The target is the iron-binding protein IscA from Pseudomonadota.

Target sequence: MGSITITESAAKHVAAQLAGRGKGLGIRLGVTTSGCSGMAYVLEFVDEPAPEDEVFENHGVKVFIDPKSLVYLDGTELDFVREGLNEGLQFRNPNVSAECGCGESFTV

Starting minibinder sequence: SEVRLLTKGFIGFPKNLHKGFRFSRLNYRFARYLIKNDKKFRRLFHNFMKDSSEKNSLRMYDYAKKNEKKFDKYAREFLKEERRR

Co-folded model of the target and the binder:
């Protein structure tokens, strides 16, 4: 059972971005520290696999993740949403206990 | 006991985490339980995420080793939650 998922809409969005780049195996999802106690999401394209990464695949798109980041990210669903004229990738993380007012950092 | 096996296995895991040691599925869930329930472990793990050095890995190891009975209590509560899933 995978611990990271990506919706069909997000997978289509990512696949289009990879096609526009002309390369890439998928995306890498991680976290980095934000302030003294918070974490922020990191999303990047993957051209070369890292041997230590965990790989989850949904809808033909691979999501790579550093195992220690799974402590914070396990069960997260990556979705592509539109709200009016705005659109973007959204992280639905069941582990979050608090987010900052801007939504850029979180705690578990 | 299952509690002692989880605690002893977990105590050793931070020692080598800087080397890219992979979590077992159970151990990373227990680490998350500890982050939610122990302020000092949360801070130590946050510091390790910031700087994944041997020094910061050993700080987590030392804390867990010095507090083994408390980690047994955490392990007992954690395993009760896991059985309800």
């Amino acid at each position: 059972m995978g611990s990271i998922t990506i919706t069909e809409s997000a997978a289509k969005h990512v696949a289009a971005q990879l096609a526009g780049r002309g390369k890439g195996l998928g995306i890498r999802l991680g976290v980095t520290t934000s302030g003294c106690s918070g974490m922020a999401y990191v999303l990047e394209f993957v051209d070369e696999p890292a041997p230590e990464d965990e790989v989850f695949e949904n809808h033909g798109v691979k999501v790579f993740i550093d195992p220690k980041s799974l402590v914070y990210l396990d069960g997260t669903e990556l979705d592509f949403v539109r709200e009016g004229l705005n659109e973007g990738l959204q992280f639905r993380n069941p582990n979050v206990s608090a987010e900052c007012g801007c939504g850029e950092s979180f705690t578990v | 006991s299952e509690v002692r096996l989880l605690t002893k296995g977990f105590i050793g895991f931070p020692k080598n985490l800087h080397k890219g040691f992979r979590f077992s599925r159970l151990n990373y869930r227990f680490a998350r339980y500890l982050i939610k329930n122990d302020k000092k472990f949360r801070r130590l793990f946050h510091n390790f995420m910031k700087d994944s050095s041997e020094k910061n890995s050993l700080r987590m190891y030392d804390y867990a080793k010095k507090n083994e009975k408390k980690f047994d209590k955490y392990a007992r509560e954690f395993l009760k939650e896991e059985r309800r899933r």

All structures and effects described here are computed predictions, and none has been checked by experiment.

The first design edits the binder with H46Y and S52E and scores about level with the start, which remains the running best. In helix 3, Y46 hydrogen-bonds to the backbone of target G35, S37 and G38, whereas H46 bonds to that of C36. Binder loop residue E52 adds a salt bridge to target K68. Packing lost elsewhere may offset these gains.

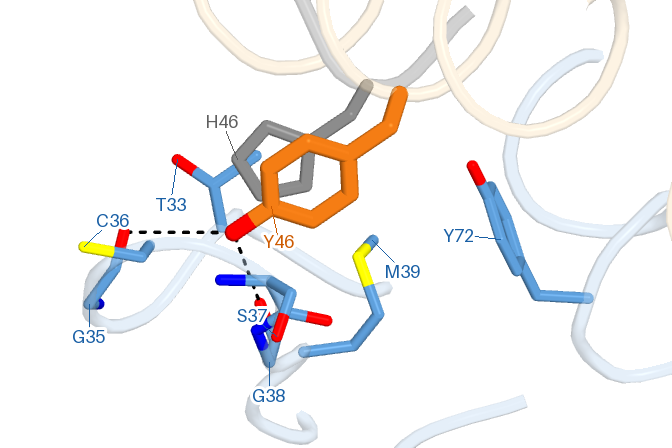
H46Y beside target T33 and G35 to M39, with the old side chain gray, the new one orange and target residues blue. Throughout, dashed lines are the polar contacts of just the one model drawn; the description keeps to bonds found in a majority of the models.

F23N with R32P is predicted to be harmful. Binder loop residue F23 has no stable contact, but R32 in helix 2 bonds to target V71, D74 and N95. The variant cannot be placed reliably. Proline may disrupt the helix, though the edits are not separated.

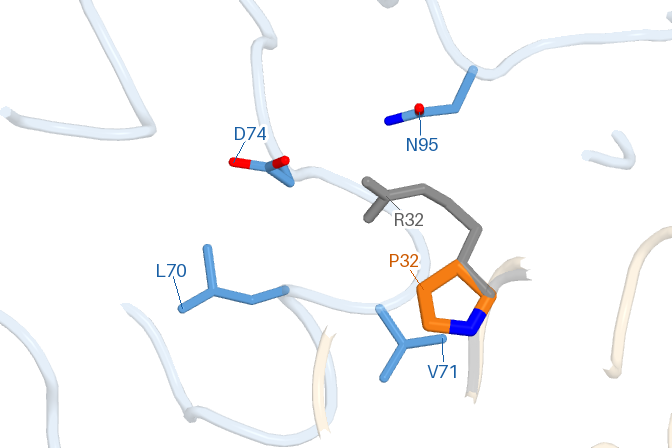
R32P, overlaid on the earlier pose, near target V71, D74 and N95.

R32I alone scores above the start and becomes the running best. It trades arginine's hydrogen bonds and salt bridge for packing against target Y72 and V108, while still touching N95. Binder K36 also gains a hydrogen bond to the target N95 backbone. This patch appears to suit a hydrophobic side chain.

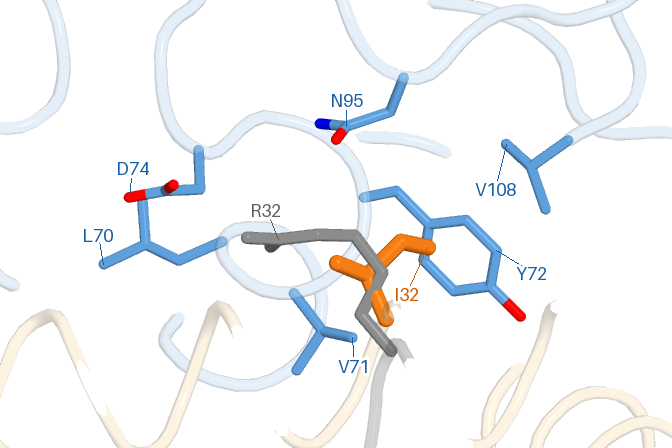
R32I among target V71, Y72, D74, N95 and V108.

Adding Y28V and A31E in helix 2 has a strongly negative predicted effect. Both original residues rest on target V71, and binder Y28 also contacts target L70 and E54. No dependable binding mode emerges. Removing the ring or putting a charge against valine could each be responsible.

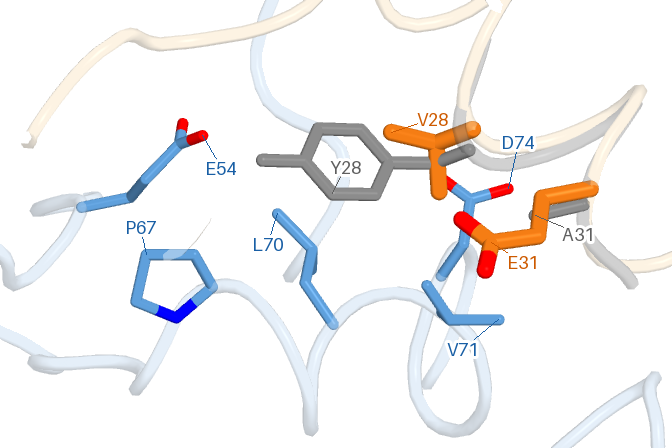
Y28V and A31E, overlaid on the earlier pose, near target L70 and V71.

K36R, also in helix 2, scores below the running best. Arginine keeps the bond to the target N95 backbone and the contact with V108, but no longer packs against N95. Its broader tip may fit less well despite the unchanged charge.

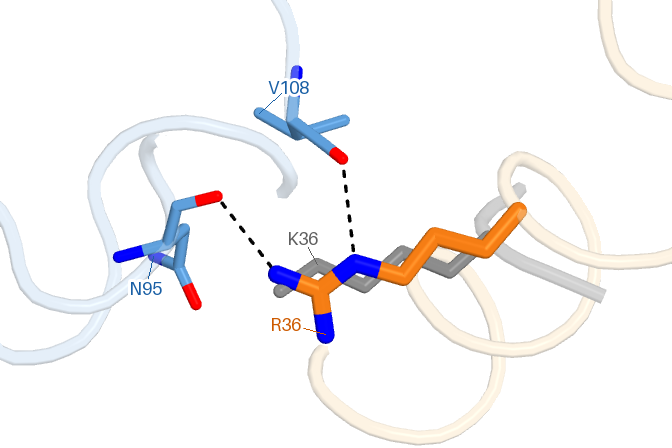
K36R beside target N95 and V108.

With I35M, the design is predicted to bind worse. Binder I35 in helix 2 lies against target Y72, and the variant's placement is uncertain. A branched side chain may support that ring better than flexible methionine.

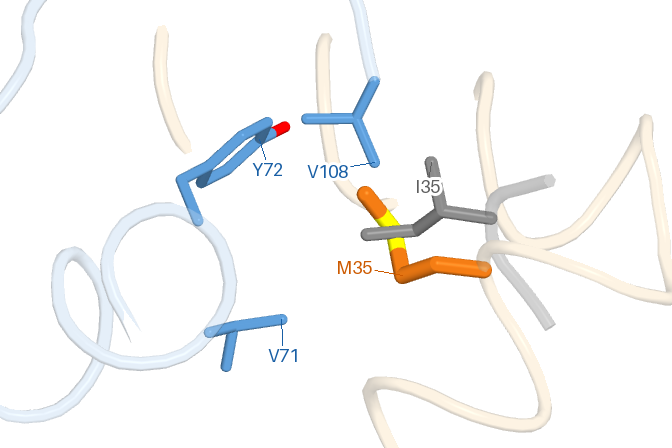
I35M near target V71, Y72 and V108.

K19P with R29Y scores far below the running best. Binder loop residue K19 makes no lasting contact, and R29 in helix 2 only grazes target D74. The variant has no reliable pose, and the old contacts do not explain the loss.

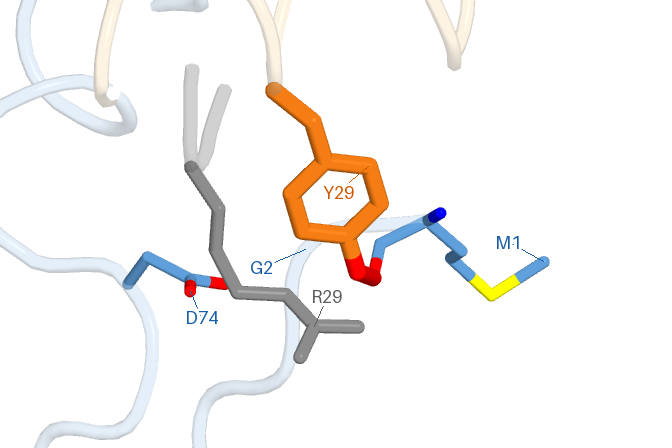
R29Y near target M1, G2 and D74.

H18N with R59K is predicted to be very helpful, and both edits join R32I in the running best. Unlike H18, binder loop residue N18 engages the target, hydrogen-bonding to D66 and the K68 backbone and packing against P67 and K68. Position 59 in helix 4 stays out of contact, so the small amide is the likelier cause, although it is not tested alone.

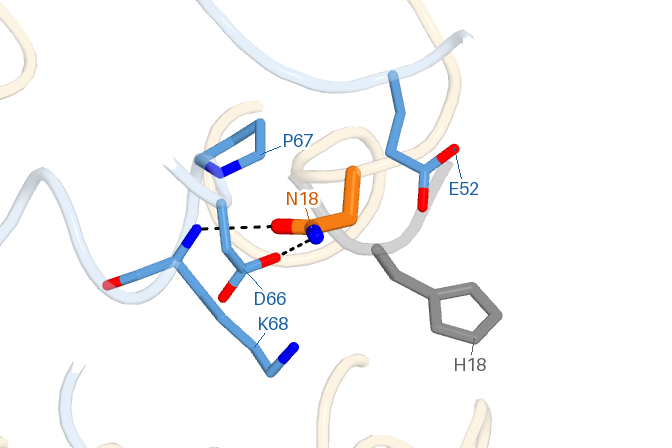
H18N near target D66, P67 and K68, with the old binder overlaid on the new pose.

The predicted effect of H46M is strongly negative. Histidine packs against target T33, C36 and S37 and hydrogen-bonds to the backbone of C36 and G38, while methionine only touches T33 and M39. The exposed backbone of this target loop seems to need a polar partner.

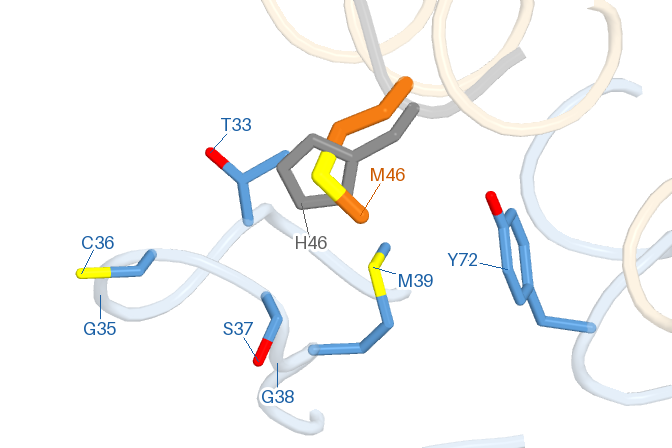
H46M beside target T33 and G35 to M39.

Together, P14L, L34A and S52D score above the running best and are carried forward. Binder D52 keeps serine's packing against target K68 and adds a salt bridge, while positions 14 and 34, in helices 1 and 2, make no persistent contact. Charge pairing is a plausible cause but is not isolated, and the earlier design containing S52E forms the same bridge without a net gain.

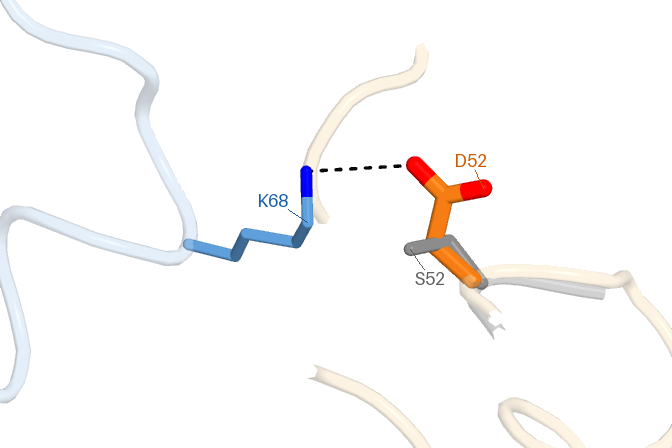
S52D beside target K68.

On this new background, H46M is predicted to be harmful. Methionine touches target T33, S37 and M39 but again loses the backbone hydrogen bonds. A new bond from binder R42 to the target V108 backbone apparently does not compensate.

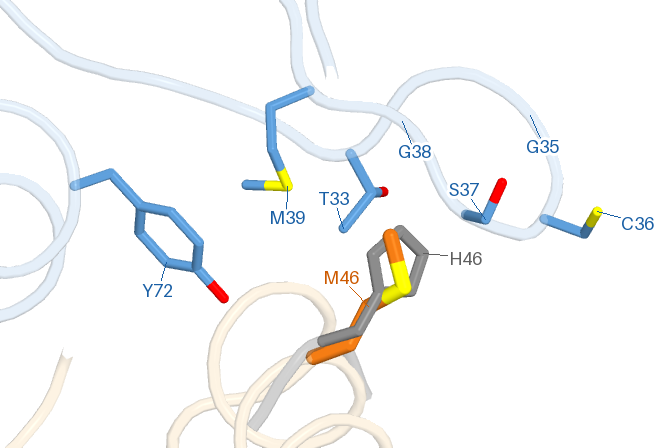
H46M near target T33, C36, S37 and M39.

L17N is predicted to bind much worse. In the running best, this binder loop leucine covers target P67 and K68. Asparagine loses both contacts, and binder I32 and I35 lose their packing against target Y72, suggesting that the leucine helps seat the wider hydrophobic interface.

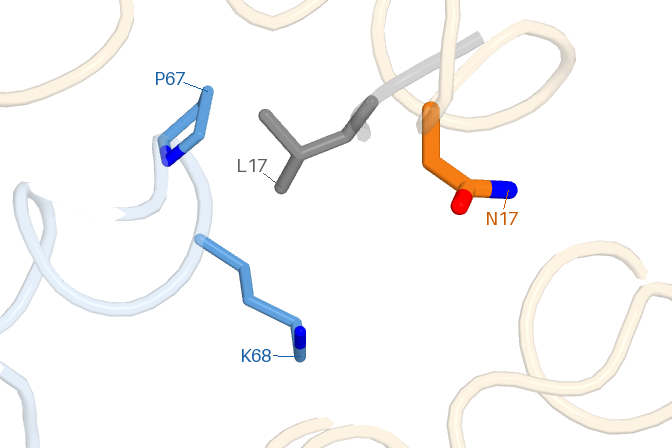
L17N beside target P67 and K68.

Pairing H46M with R76K scores below the running best. Binder position 76 in helix 4 is off the interface with either residue. M46 reaches only target T33 and M39, so the missing backbone bonds remain the probable cause.

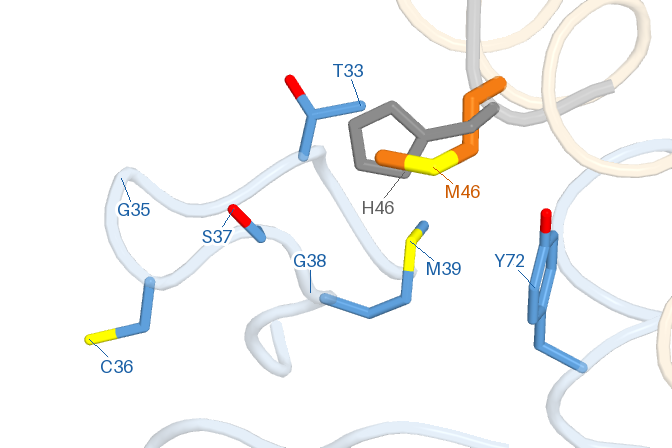
H46M near target T33, C36, G38 and M39.

The combination of N27Q, H46M and R76K is predicted to be very harmful. Methionine here retains all of histidine's packing partners and adds target M39, yet lacks the hydrogen bonds, which suggests that packing cannot replace them. Binder position 27 in helix 2 has no regular target contact, leaving the larger drop unexplained.

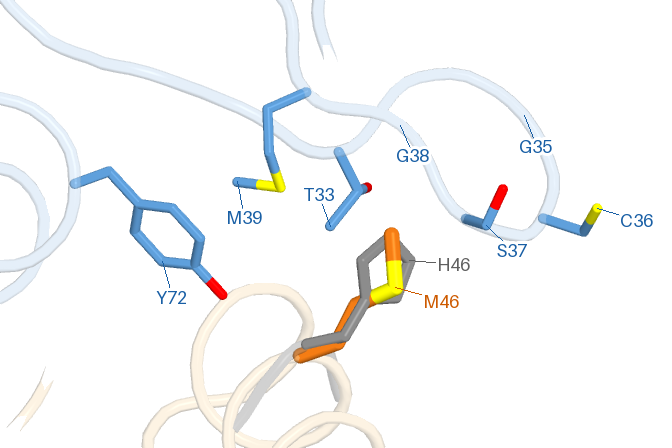
H46M among target T33, C36, S37, G38 and M39.

I32V with H46Y scores far below the running best. The shorter valine keeps target V71 and N95 but loses Y72 and V108, while tyrosine bonds to the backbone of target G35 and G38. Since the earlier design containing H46Y scores level, the valine is the likelier problem, though neither edit is isolated.

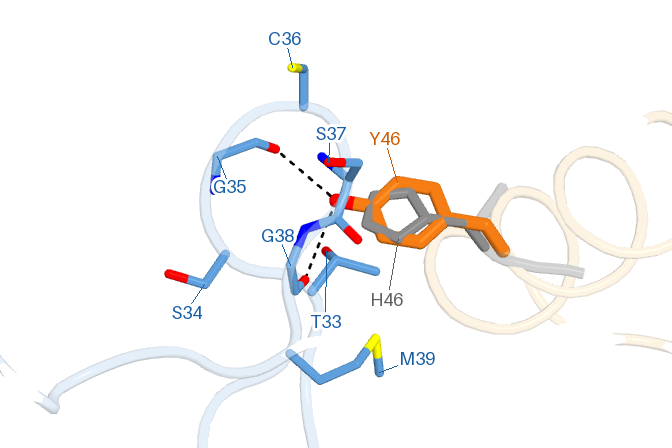
H46Y beside target residues T33 to M39.

For G20R with Y28E, the predicted effect is strongly negative. Binder loop residue G20 only brushes target E52, whereas Y28 lies across target P67, L70 and V71. The variant's pose is unresolved. A carboxylate probably suits that nonpolar patch poorly, and replacing glycine may also strain the loop.

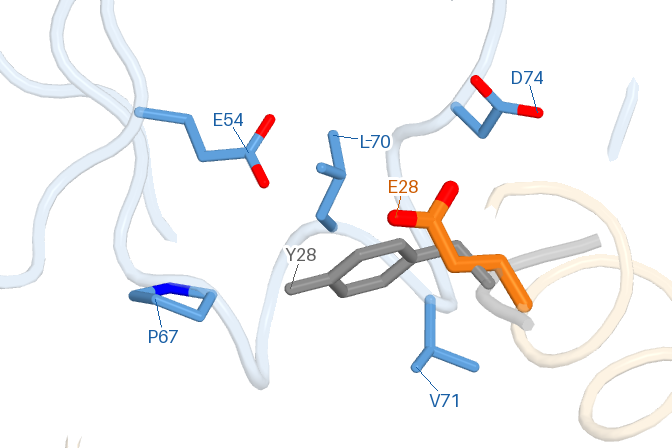
Y28E near target P67, L70 and V71.

N18Y is predicted to bind worse. Tyrosine loses all of asparagine's contacts with target D66, P67 and K68, and the neighboring binder L17 also disengages. This single edit supports the inference that the site favors a compact hydrogen-bonding residue over a ring, whether tyrosine or histidine.

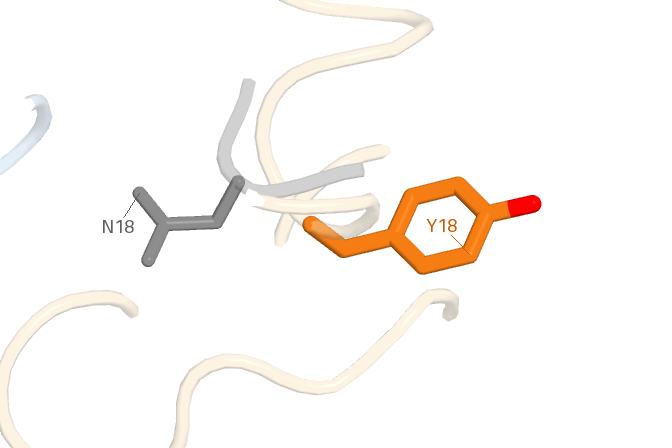
N18Y, with the old binder overlaid on the new pose and no target residue close enough to draw.

A design carrying R22P, Y28F and K36R scores far below the running best. In the binder loop, proline removes arginine's salt bridge to target E54 and its bonds to the backbone of P51, E52 and D53. Binder F28 keeps target L70 and V71 but exchanges P67 for D74, and binder R36 bonds to target N95 and V108 without lysine's packing. Losing R22 may matter most, but K36R is also unfavorable alone.

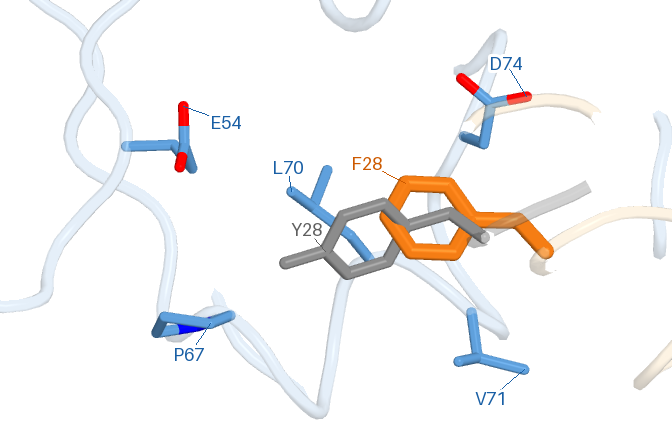
Y28F near target P67, L70, V71 and D74.

The best design overall carries P14L, H18N, R32I, L34A, S52D and R59K. It is predicted to bind far better than the start, with a confidently modelled interface.

Final sequence: SEVRLLTKGFIGFLKNLNKGFRFSRLNYRFAIYAIKNDKKFRRLFHNFMKDDSEKNSLKMYDYAKKNEKKFDKYAREFLKEERRR

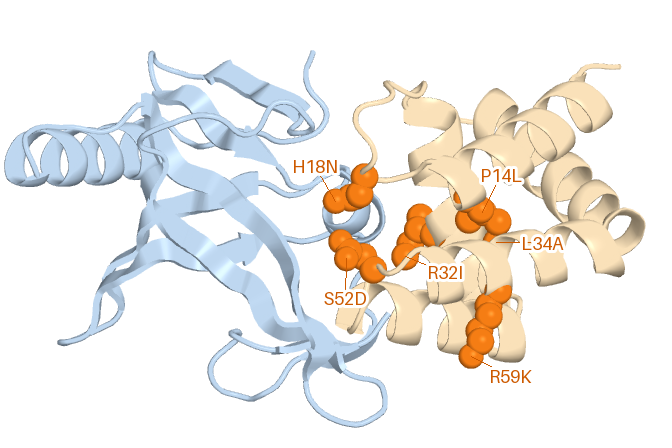
The final complex, with the target pale blue, the binder pale orange and side chains that differ from the start as orange spheres.

The predictions favor a hydrophobic face against the target helix from P67 to Y72, supplied by binder L17, Y28, A31, I32 and I35, along with the unedited F45, F48 and M49. Single edits support leucine at 17 and isoleucine at 32 and 35. The case for tyrosine at 28 and a small residue at 31 rests on combined edits.

Around that face, the predictions favor polar side chains that reach the target backbone: a small amide at binder position 18, lysine at 36, and a hydrogen-bonding ring such as histidine at 46. Arginine at 22 and an acid at 52 complement target E54 and K68, respectively, though their individual contributions are less certain. The choices to avoid are methionine at 35 or 46, asparagine at 17, a bulky ring at 18 and arginine at 36. Acids at 28 or 31 and prolines at 19, 22 or 32 also warrant caution, as they occur only in combinations predicted to bind worse.